# Substitutions in a nanobody modelled against a MoaD/ThiS family protein

This site on a MoaD/ThiS family protein from Methanogenium posed a mixed chemical problem. Its helices, strand and loops set acidic side chains and backbone polar groups among small nonpolar patches, so a binder had to cover the patches without stranding the polar atoms beside them.

Target sequence: MKITIRSFARFREIFGEARTIETTGDAKPKNVLYSLCEDEGCTELLFVPDGTLHPHITVMLNGKRLSARETEETTLTAGDVLVIYPPVSGG

Starting nanobody: QVQLVESGGGLVQAGGSLRLSCAASGFTGPIFLMAWYRQAPGKEREWVAAIKTKNGKTKYADSVKGRFTISRDNAKNTVYLQMNSLKPEDTAVYYCYVISYSSYWGQGTQVTVSA

Here is the predicted structure of the unmutated complex.
């Protein structure tokens, strides 16, 4: 299935404004973001060494902000849109 | 179906060595990260070591750096933890952890280090 990731601020310069990721049918937001970082060789940008997201990263799913738990537990569906940006400057 | 099976745990004297294995099977997508965690009685589960599958880069918790080595057999989807210079503080259940498009935990293998 295909998931769209939209990136803002400094993340846009690294990942581009929008990118489509082909995933398996039981994909979670955290794991799709891990895949994106692996493709760009920048895992430390979003993740600590234990595989968890940095707590200051904002993740939205279809316009709704996700908690850290929700990024690990929410099952994505085809056509879902994830948005990532730093937590302070909404621009 | 995804399965993670740990093995190689046991009882060992302080200063001894053990080698843990985790065999991963049933994955339909790529594996991005393989890792070891451990949990001692009455404590929270803690990260020990990780290896990235794409480039083989390893990272270690400070408490095990220099004593433990994580490695991977690419052909078998198996990750290893070589544990040297074991201390009683290393006593814990050791868990395999895998990041794919979802995340998976093994059932754990007991490591006991006697003084």
């Amino acid at each position: 299935m295909k998931i769209t990731i939209r990136s803002f601020a400094r993340f846009r310069e690294i990942f581009g404004e929008a990118r489509t990721i082909e995933t398996t049918g039981d994909a979670k937001p955290k794991n799709v973001l891990y895949s994106l970082c692996e493709d760009e060789g920048c895992t430390e940008l979003l993740f600590v060494p234990d595989g968890t997201l940095h707590p200051h990263i904002t993740v939205m799913l279809n316009g709704k902000r996700l908690s850290a738990r929700e990024t690990e537990e929410t099952t994505l569906t085809a056509g879902d849109v994830l948005v990532i940006y730093p937590p302070v400057s909404g621009g | 179906q995804v399965q993670l099976v740990e093995s190689g745990g046991g009882l060992v004297q302080a200063g001894g060595s053990l080698r843990l294995s985790c065999a991963a099977s049933g994955f339909t997508g790529p594996i991005f990260l393989m890792a070891w965690y451990r949990q001692a009685p009455g404590k929270e589960r803690e990260w020990v070591a990780a290896i990235k599958t794409k480039n083989g880069k390893t990272k270690y918790a400070d408490s095990v750096k220099g004593r433990f080595t994580i490695s991977r057999d690419n052909a078998k989807n198996t990750v290893y933890l070589q544990m040297n210079s074991l201390k009683p503080e290393d006593t814990a259940v050791y868990y395999c952890y895998v990041i794919s498009y979802s995340s998976y935990w093994g059932q754990g293998t007991q490591v006991t280090v006697s003084a």

All structures and binding outcomes here were computed, and none was measured at the bench. Numbering is sequential along each chain and follows no antibody scheme.

In the starting model, the nanobody's CDR3 lay across the target's Asn31 and the neighbouring strand and loop. CDR1 covered target Tyr34, CDR2 lysines faced target Glu38 and Glu44, and framework residues met the target's Pro49 and Asp50. Each mutant was built on the working design, the best one up to that point, and compared with it.

## 1. Tyr101→Val

The Tyr101→Val mutant looked like a step backward in predicted binding. This CDR3 tyrosine had rested against target Thr23, Ala27 and Ser35, hydrogen-bonded to the backbone of Glu22, and paired its own backbone with that of Lys28. Valine only grazed the area, and was probably too short to fill it.

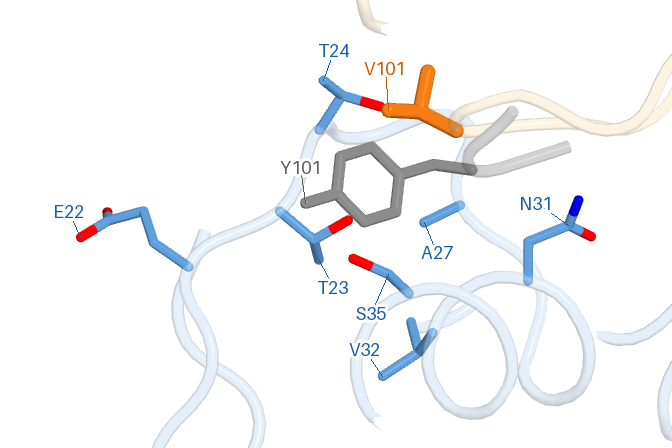
Tyr101→Val near target Glu22, Thr23, Ala27 and Ser35, with the old side chain gray, the new one orange and target residues blue. These views use one predicted model apiece and draw its polar contacts as dashes; the discussion ignores those that don't recur across predictions.

## 2. Ser103→Ile

Against the working design, Ser103→Ile was predicted to be far weaker. The CDR3 serine had hydrogen-bonded to target Asn31, which isoleucine's larger, nonpolar side chain cannot do. The mutant could not be placed reliably on the target, so any crowding remained conjecture.

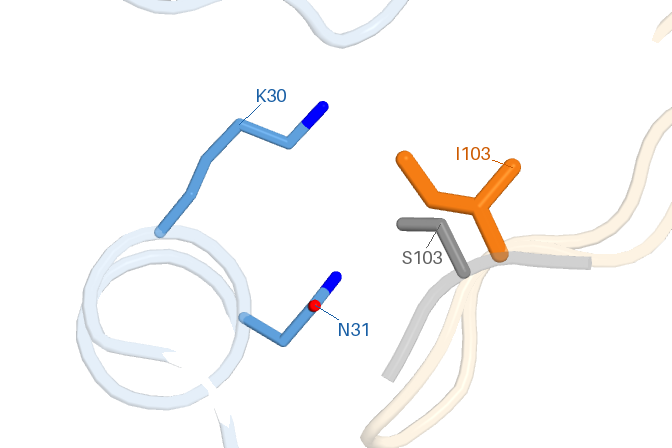
Ser103→Ile beside target Lys30 and Asn31.

## 3. Lys54→Ser

With Lys54→Ser, predicted affinity probably stayed level. The CDR2 lysine had hydrogen-bonded to the backbone of target Glu38, and serine bonded to that residue's side chain instead. One polar contact apparently replaced another, with little need for the positive charge. The working design kept its lysine.

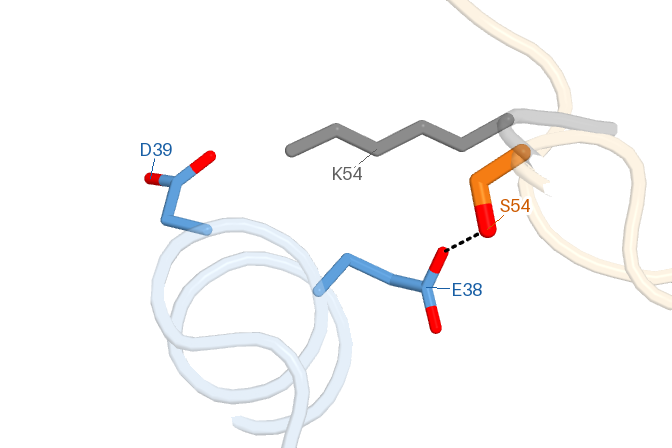
Lys54→Ser beside target Glu38 and Asp39.

## 4. Lys59→Tyr

Modelled binding improved after Lys59→Tyr. This CDR2 lysine had simply leaned on target Pro49. Tyrosine preserved that contact and added a hydrogen bond to target Glu44. Aromatic rings sit well against proline, and the hydroxyl probably let one side chain serve both a nonpolar and an acidic neighbour. Tyr59 entered the working design.

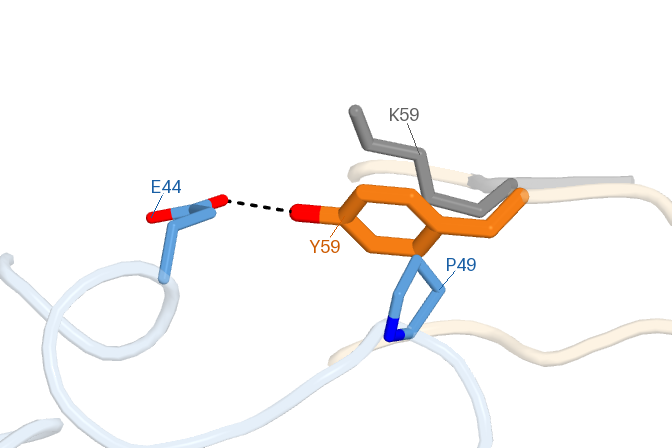
Lys59→Tyr with target Glu44 and Pro49.

## 5. Tyr97→Met/Tyr101→Arg

Tyr97→Met/Tyr101→Arg looked like a long step backward in the prediction. In CDR3, methionine gave up Tyr97's hydrogen bond to target Lys30 and only brushed Asp50. Arginine reproduced neither the packing nor the hydrogen bonds of Tyr101, suggesting that length could not replace a ring. The binder's Tyr104 also lost a bond to target Asp26. The cost could not be divided between the substitutions.

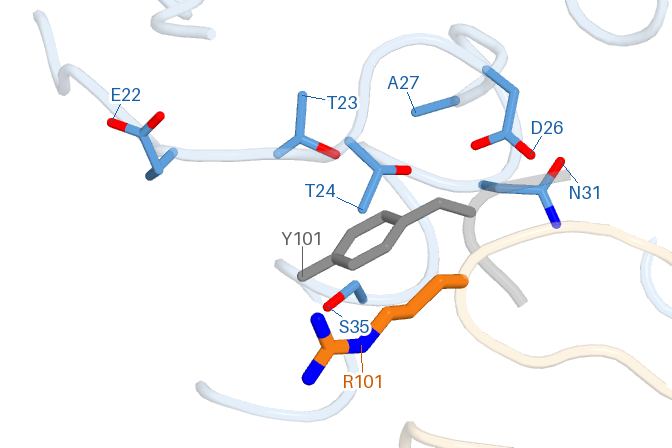
Tyr101→Arg among target Glu22, Thr23, Thr24, Ala27 and Ser35.

## 6. Lys54→Arg

Lys54→Arg came out about equivalent to the working design in predicted binding. Arginine kept the hydrogen bond to the backbone of target Glu38 and also lay against that residue, to no evident benefit. Together with the serine result, this suggested a position tolerant of quite different polar side chains. Lysine stayed.

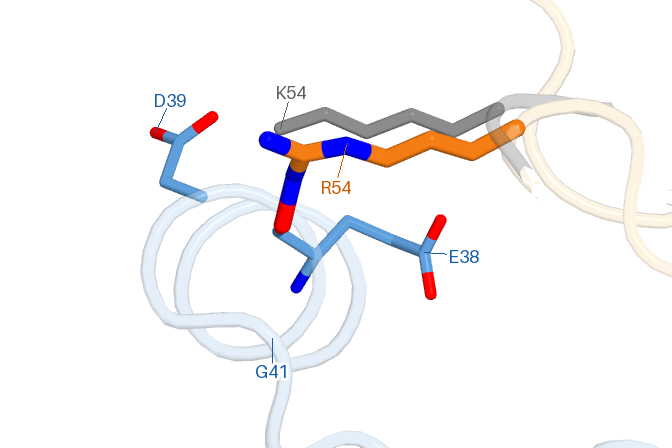
Lys54→Arg near target Glu38, Asp39 and Gly41.

## 7. Ser103→Gly

The Ser103→Gly mutant's predicted affinity sank far below that of the working design. The hydrogen bond to target Asn31 disappeared, as did the one from the binder's Tyr101 to the backbone of target Glu22. Glycine adds no bulk, so crowding could not explain both this and the isoleucine result. The missing hydroxyl was the likelier common cause, perhaps compounded here by a looser loop.

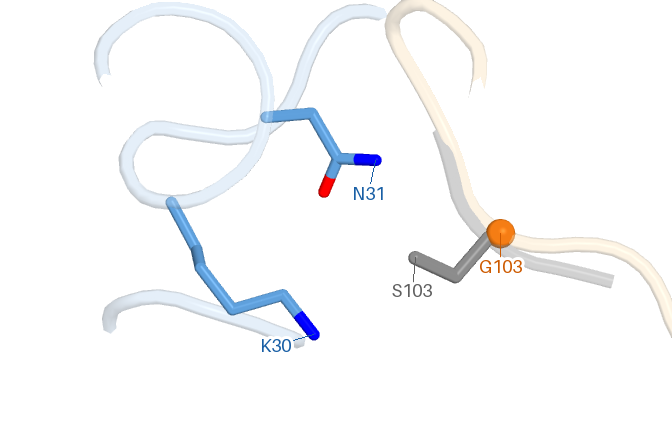
Ser103→Gly next to target Lys30 and Asn31.

## 8. Thr28→Ile/Ser103→Ile

Computed binding deteriorated sharply after Thr28→Ile/Ser103→Ile. The binder's Thr28, in CDR1, had been only marginally in contact with target Thr24, while Ser103 had bonded to Asn31. No trustworthy arrangement of the complex emerged. Ser103→Ile had already behaved this way alone, so Thr28→Ile offered no rescue, and its own effect remained unknown.

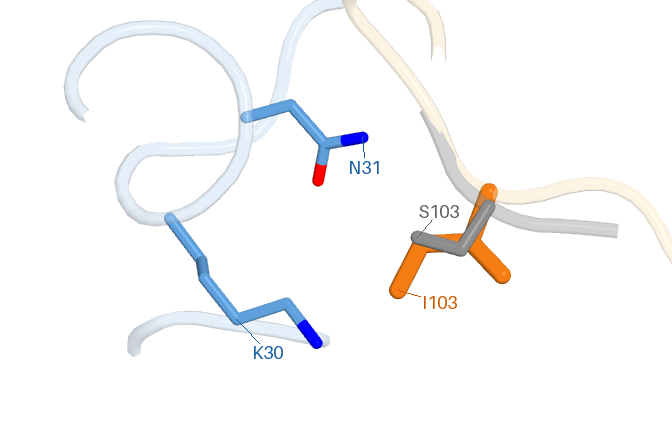
Ser103→Ile, from the double mutant, with target Lys30 and Asn31.

## 9. Ser100→Asp/Ser102→Thr

The Ser100→Asp/Ser102→Thr mutant looked like a major setback for predicted binding. Both CDR3 serines had bonded to target Asn31 through their backbones. Asp100 kept its bond, but Thr102 did not, and the binder's Tyr104 lost its bond to target Asp26. New contacts from Tyr101 to target Val32 and Ser35 did not compensate. The added charge or threonine's branching might have shifted the loop.

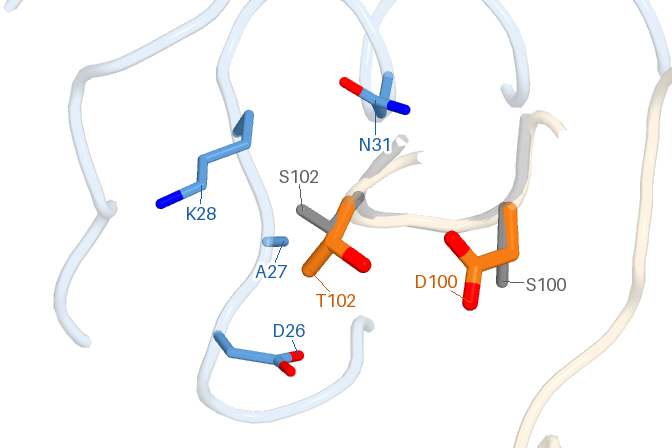
Ser100→Asp/Ser102→Thr around target Asp26, Ala27, Lys28 and Asn31.

## 10. Tyr101→Gln

Set against the working design, Tyr101→Gln was weaker in the prediction. Glutamine can form hydrogen bonds, yet it retained none of tyrosine's and merely skimmed the target from Thr24 to Asn31. As with valine, the binder's Leu33 also lost its packing against target Tyr34. Polarity alone seemed a poor substitute for the ring's broad face.

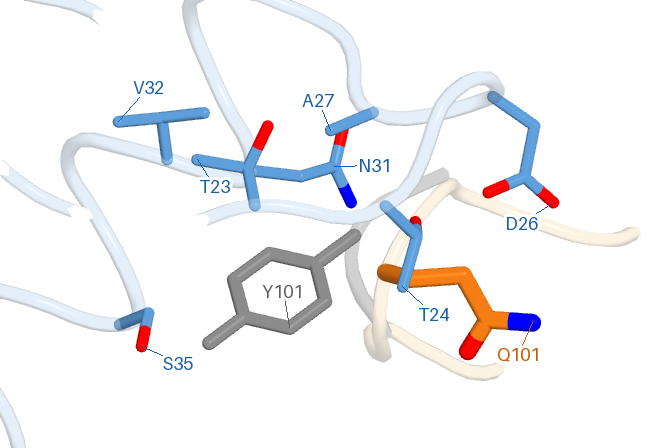
Tyr101→Gln near target Thr23, Thr24, Ala27, Asn31 and Ser35.

## 11. Leu33→Ile/Ser103→Thr

With Leu33→Ile/Ser103→Thr, predicted affinity fell a long way. The CDR1 leucine had rested on target Tyr34, and Ser103 had bonded to Asn31. The modelled complex was too uncertain to supply new contacts. Threonine keeps a hydroxyl, so position 103 may also need serine's small size, although the isoleucine could equally have been responsible.

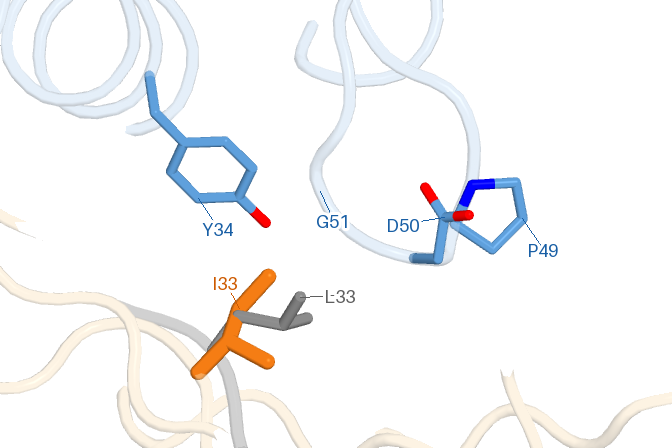
Leu33→Ile beside target Tyr34, Pro49, Asp50 and Gly51.

## 12. Ser102→Asn

Binding was predicted to improve after Ser102→Asn. Asparagine preserved the backbone hydrogen bond to target Asn31, added one to the backbone of Asp26, and settled against Lys28. Its amide reaches farther than serine's hydroxyl, which probably let it engage this target loop without disturbing CDR3. Asn102 joined Tyr59 in the working design.

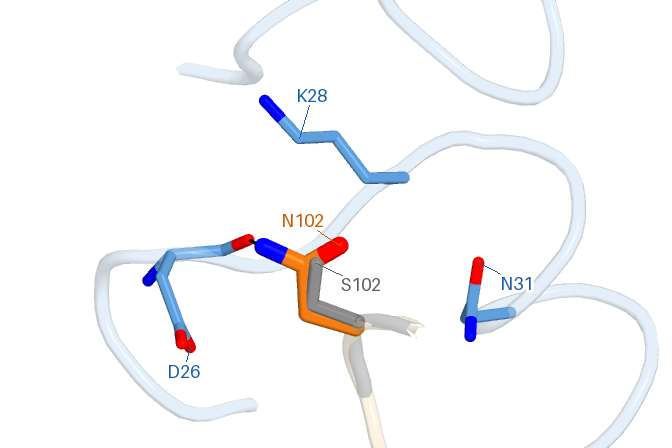
Ser102→Asn with target Asp26, Lys28 and Asn31.

## 13. Ser100→Asp/Asn102→Val

Ser100→Asp/Asn102→Val looked like a severe reversal in modelled binding. Valine removed the amide that had reached target Asp26, and with the docking now unreliable, the backbone bonds to Asn31 could not be assessed. Like mutant 9, this one combined aspartate at 100 with a β-branched residue at 102, so the two possible causes stayed entangled.

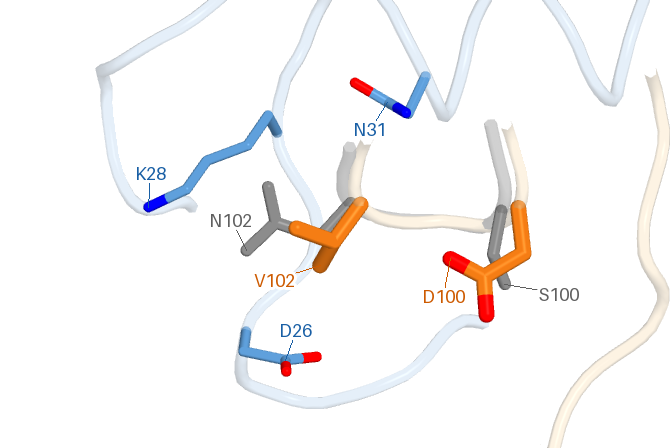
Ser100→Asp/Asn102→Val near target Asp26, Lys28 and Asn31.

## 14. Tyr101→Gly

Compared with the working design, Tyr101→Gly was computed to be far weaker. Tyrosine's packing and hydrogen bonds, which by then included one to target Ser35, gave way to glancing contact with Asn31 and Ser35. The binder's Ser100 lost its bond to Asn31, and Asn102 switched from the backbone of target Asp26 to its side chain. The ring appeared to help position its neighbours.

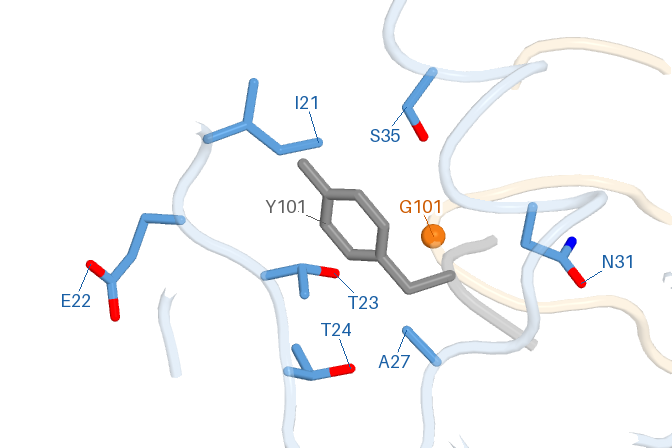
Tyr101→Gly among target Glu22, Thr23, Ala27, Asn31 and Ser35.

## 15. Leu33→Phe/Tyr101→Phe

The predicted affinity of Leu33→Phe/Tyr101→Phe rose above that of the working design. Leu33 had by then been making only faint contact with target Tyr34, Pro49, Asp50 and Gly51, whereas phenylalanine fitted against them all. Phe101 gave up the hydrogen bonds to target Glu22 and Ser35, but kept the ring's packing and the backbone pairing with Lys28, and extended to Ile21 and Val32.

Better nonpolar coverage was a plausible explanation, though neither substitution was tested alone. The hydroxyl at 101 was at least dispensable in this pairing. Both phenylalanines were carried forward.

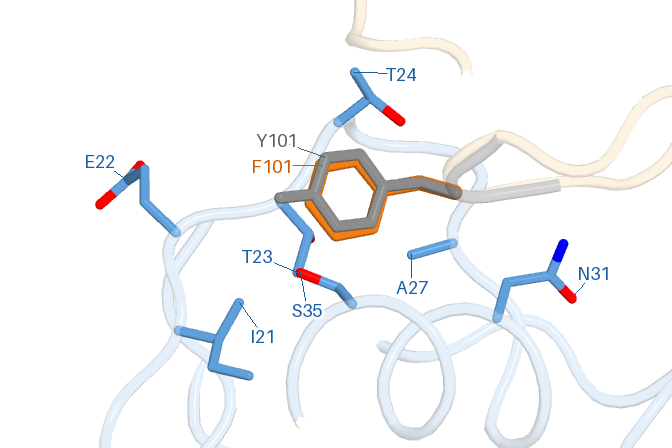
Tyr101→Phe with target Ile21, Glu22, Thr23, Thr24, Ala27 and Ser35.

## 16. Phe32→Ile/Phe101→Met

Modelled binding deteriorated greatly after Phe32→Ile/Phe101→Met. In CDR1, isoleucine still met target Tyr34 and Ser35 but no longer reached Glu38. Met101 kept the backbone pairing with target Lys28, while its packing shrank to Ala27 alone. The binder's Lys52 also lost its hold on target Thr43. Aliphatic chains apparently covered less than the rings had, though each one's share of the loss was unresolved.

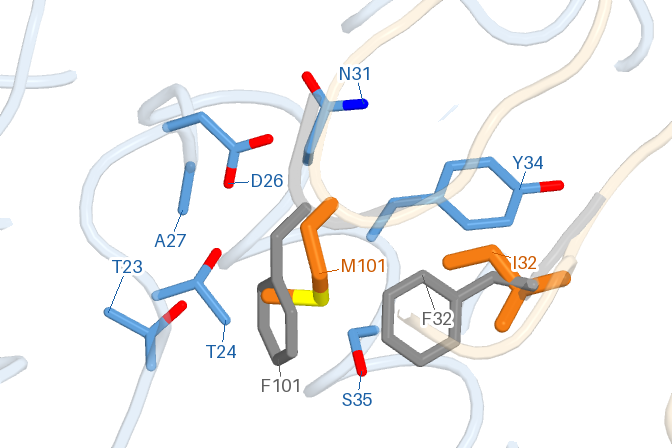
Phe32→Ile/Phe101→Met near target Thr23, Ala27, Tyr34 and Ser35.

## 17. Phe32→Tyr/Phe101→Pro

The Phe32→Tyr/Phe101→Pro mutant looked like a large step backward in predicted binding. Tyr32 retained the contacts with target Tyr34, Ser35 and Glu38. Proline, which has no backbone amide hydrogen and little reach, lost the pairing with target Lys28 and scarcely met Asn31. That made it the likelier cause, although Tyr32 was never tested separately.

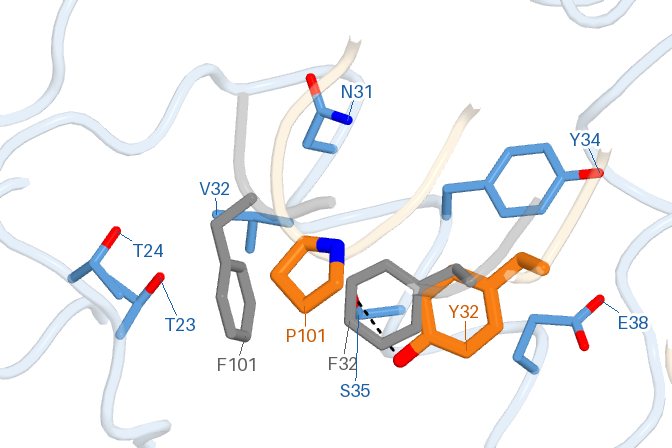
Phe32→Tyr/Phe101→Pro with target Thr23, Val32, Tyr34, Ser35 and Glu38.

## What the predictions favored

The best design was mutant 15, carrying Leu33→Phe/Lys59→Tyr/Tyr101→Phe/Ser102→Asn relative to the start. It was predicted to bind far better than the starting nanobody, with a confidently modelled interface.

Final nanobody: QVQLVESGGGLVQAGGSLRLSCAASGFTGPIFFMAWYRQAPGKEREWVAAIKTKNGKTYYADSVKGRFTISRDNAKNTVYLQMNSLKPEDTAVYYCYVISFNSYWGQGTQVTVSA

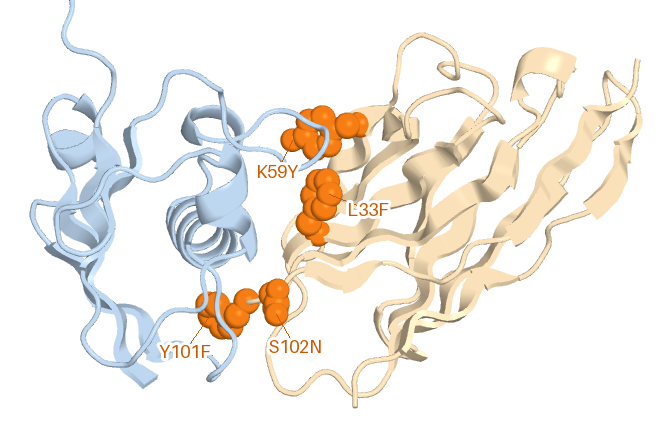
The whole final complex, with the target pale blue, the binder pale orange and the side chains that differ from the start as orange spheres.

Above all, the predictions favored a precisely fitted CDR3. The binder's position 101 called for an aromatic ring over target Thr23, Ala27 and Ser35, with its backbone paired to Lys28. Around it, Ser100, Asn102 and Ser103 hydrogen-bonded to target Asn31, with asparagine's amide also reaching Asp26.

Elsewhere, the favored design laid Phe32 and Phe33 against target Tyr34, and used Tyr59 to span Pro49 and Glu44. Its Lys52 and Lys57 formed salt bridges with target Glu38 and Glu44, while Tyr37, Trp47, Ile99 and Tyr104 completed the surface, though none of these was varied. Position 54 accepted lysine, arginine or serine.

The clearest things to avoid were a nonaromatic residue at 101 and any of the tested replacements for Ser103. Aspartate at 100, β-branching at 102, and the loss of Tyr97 or the ring at 32 were also suspect, but only on evidence from double mutants. In these models, the target wanted rings on its nonpolar patches and compact, well-placed polar groups around Asn31.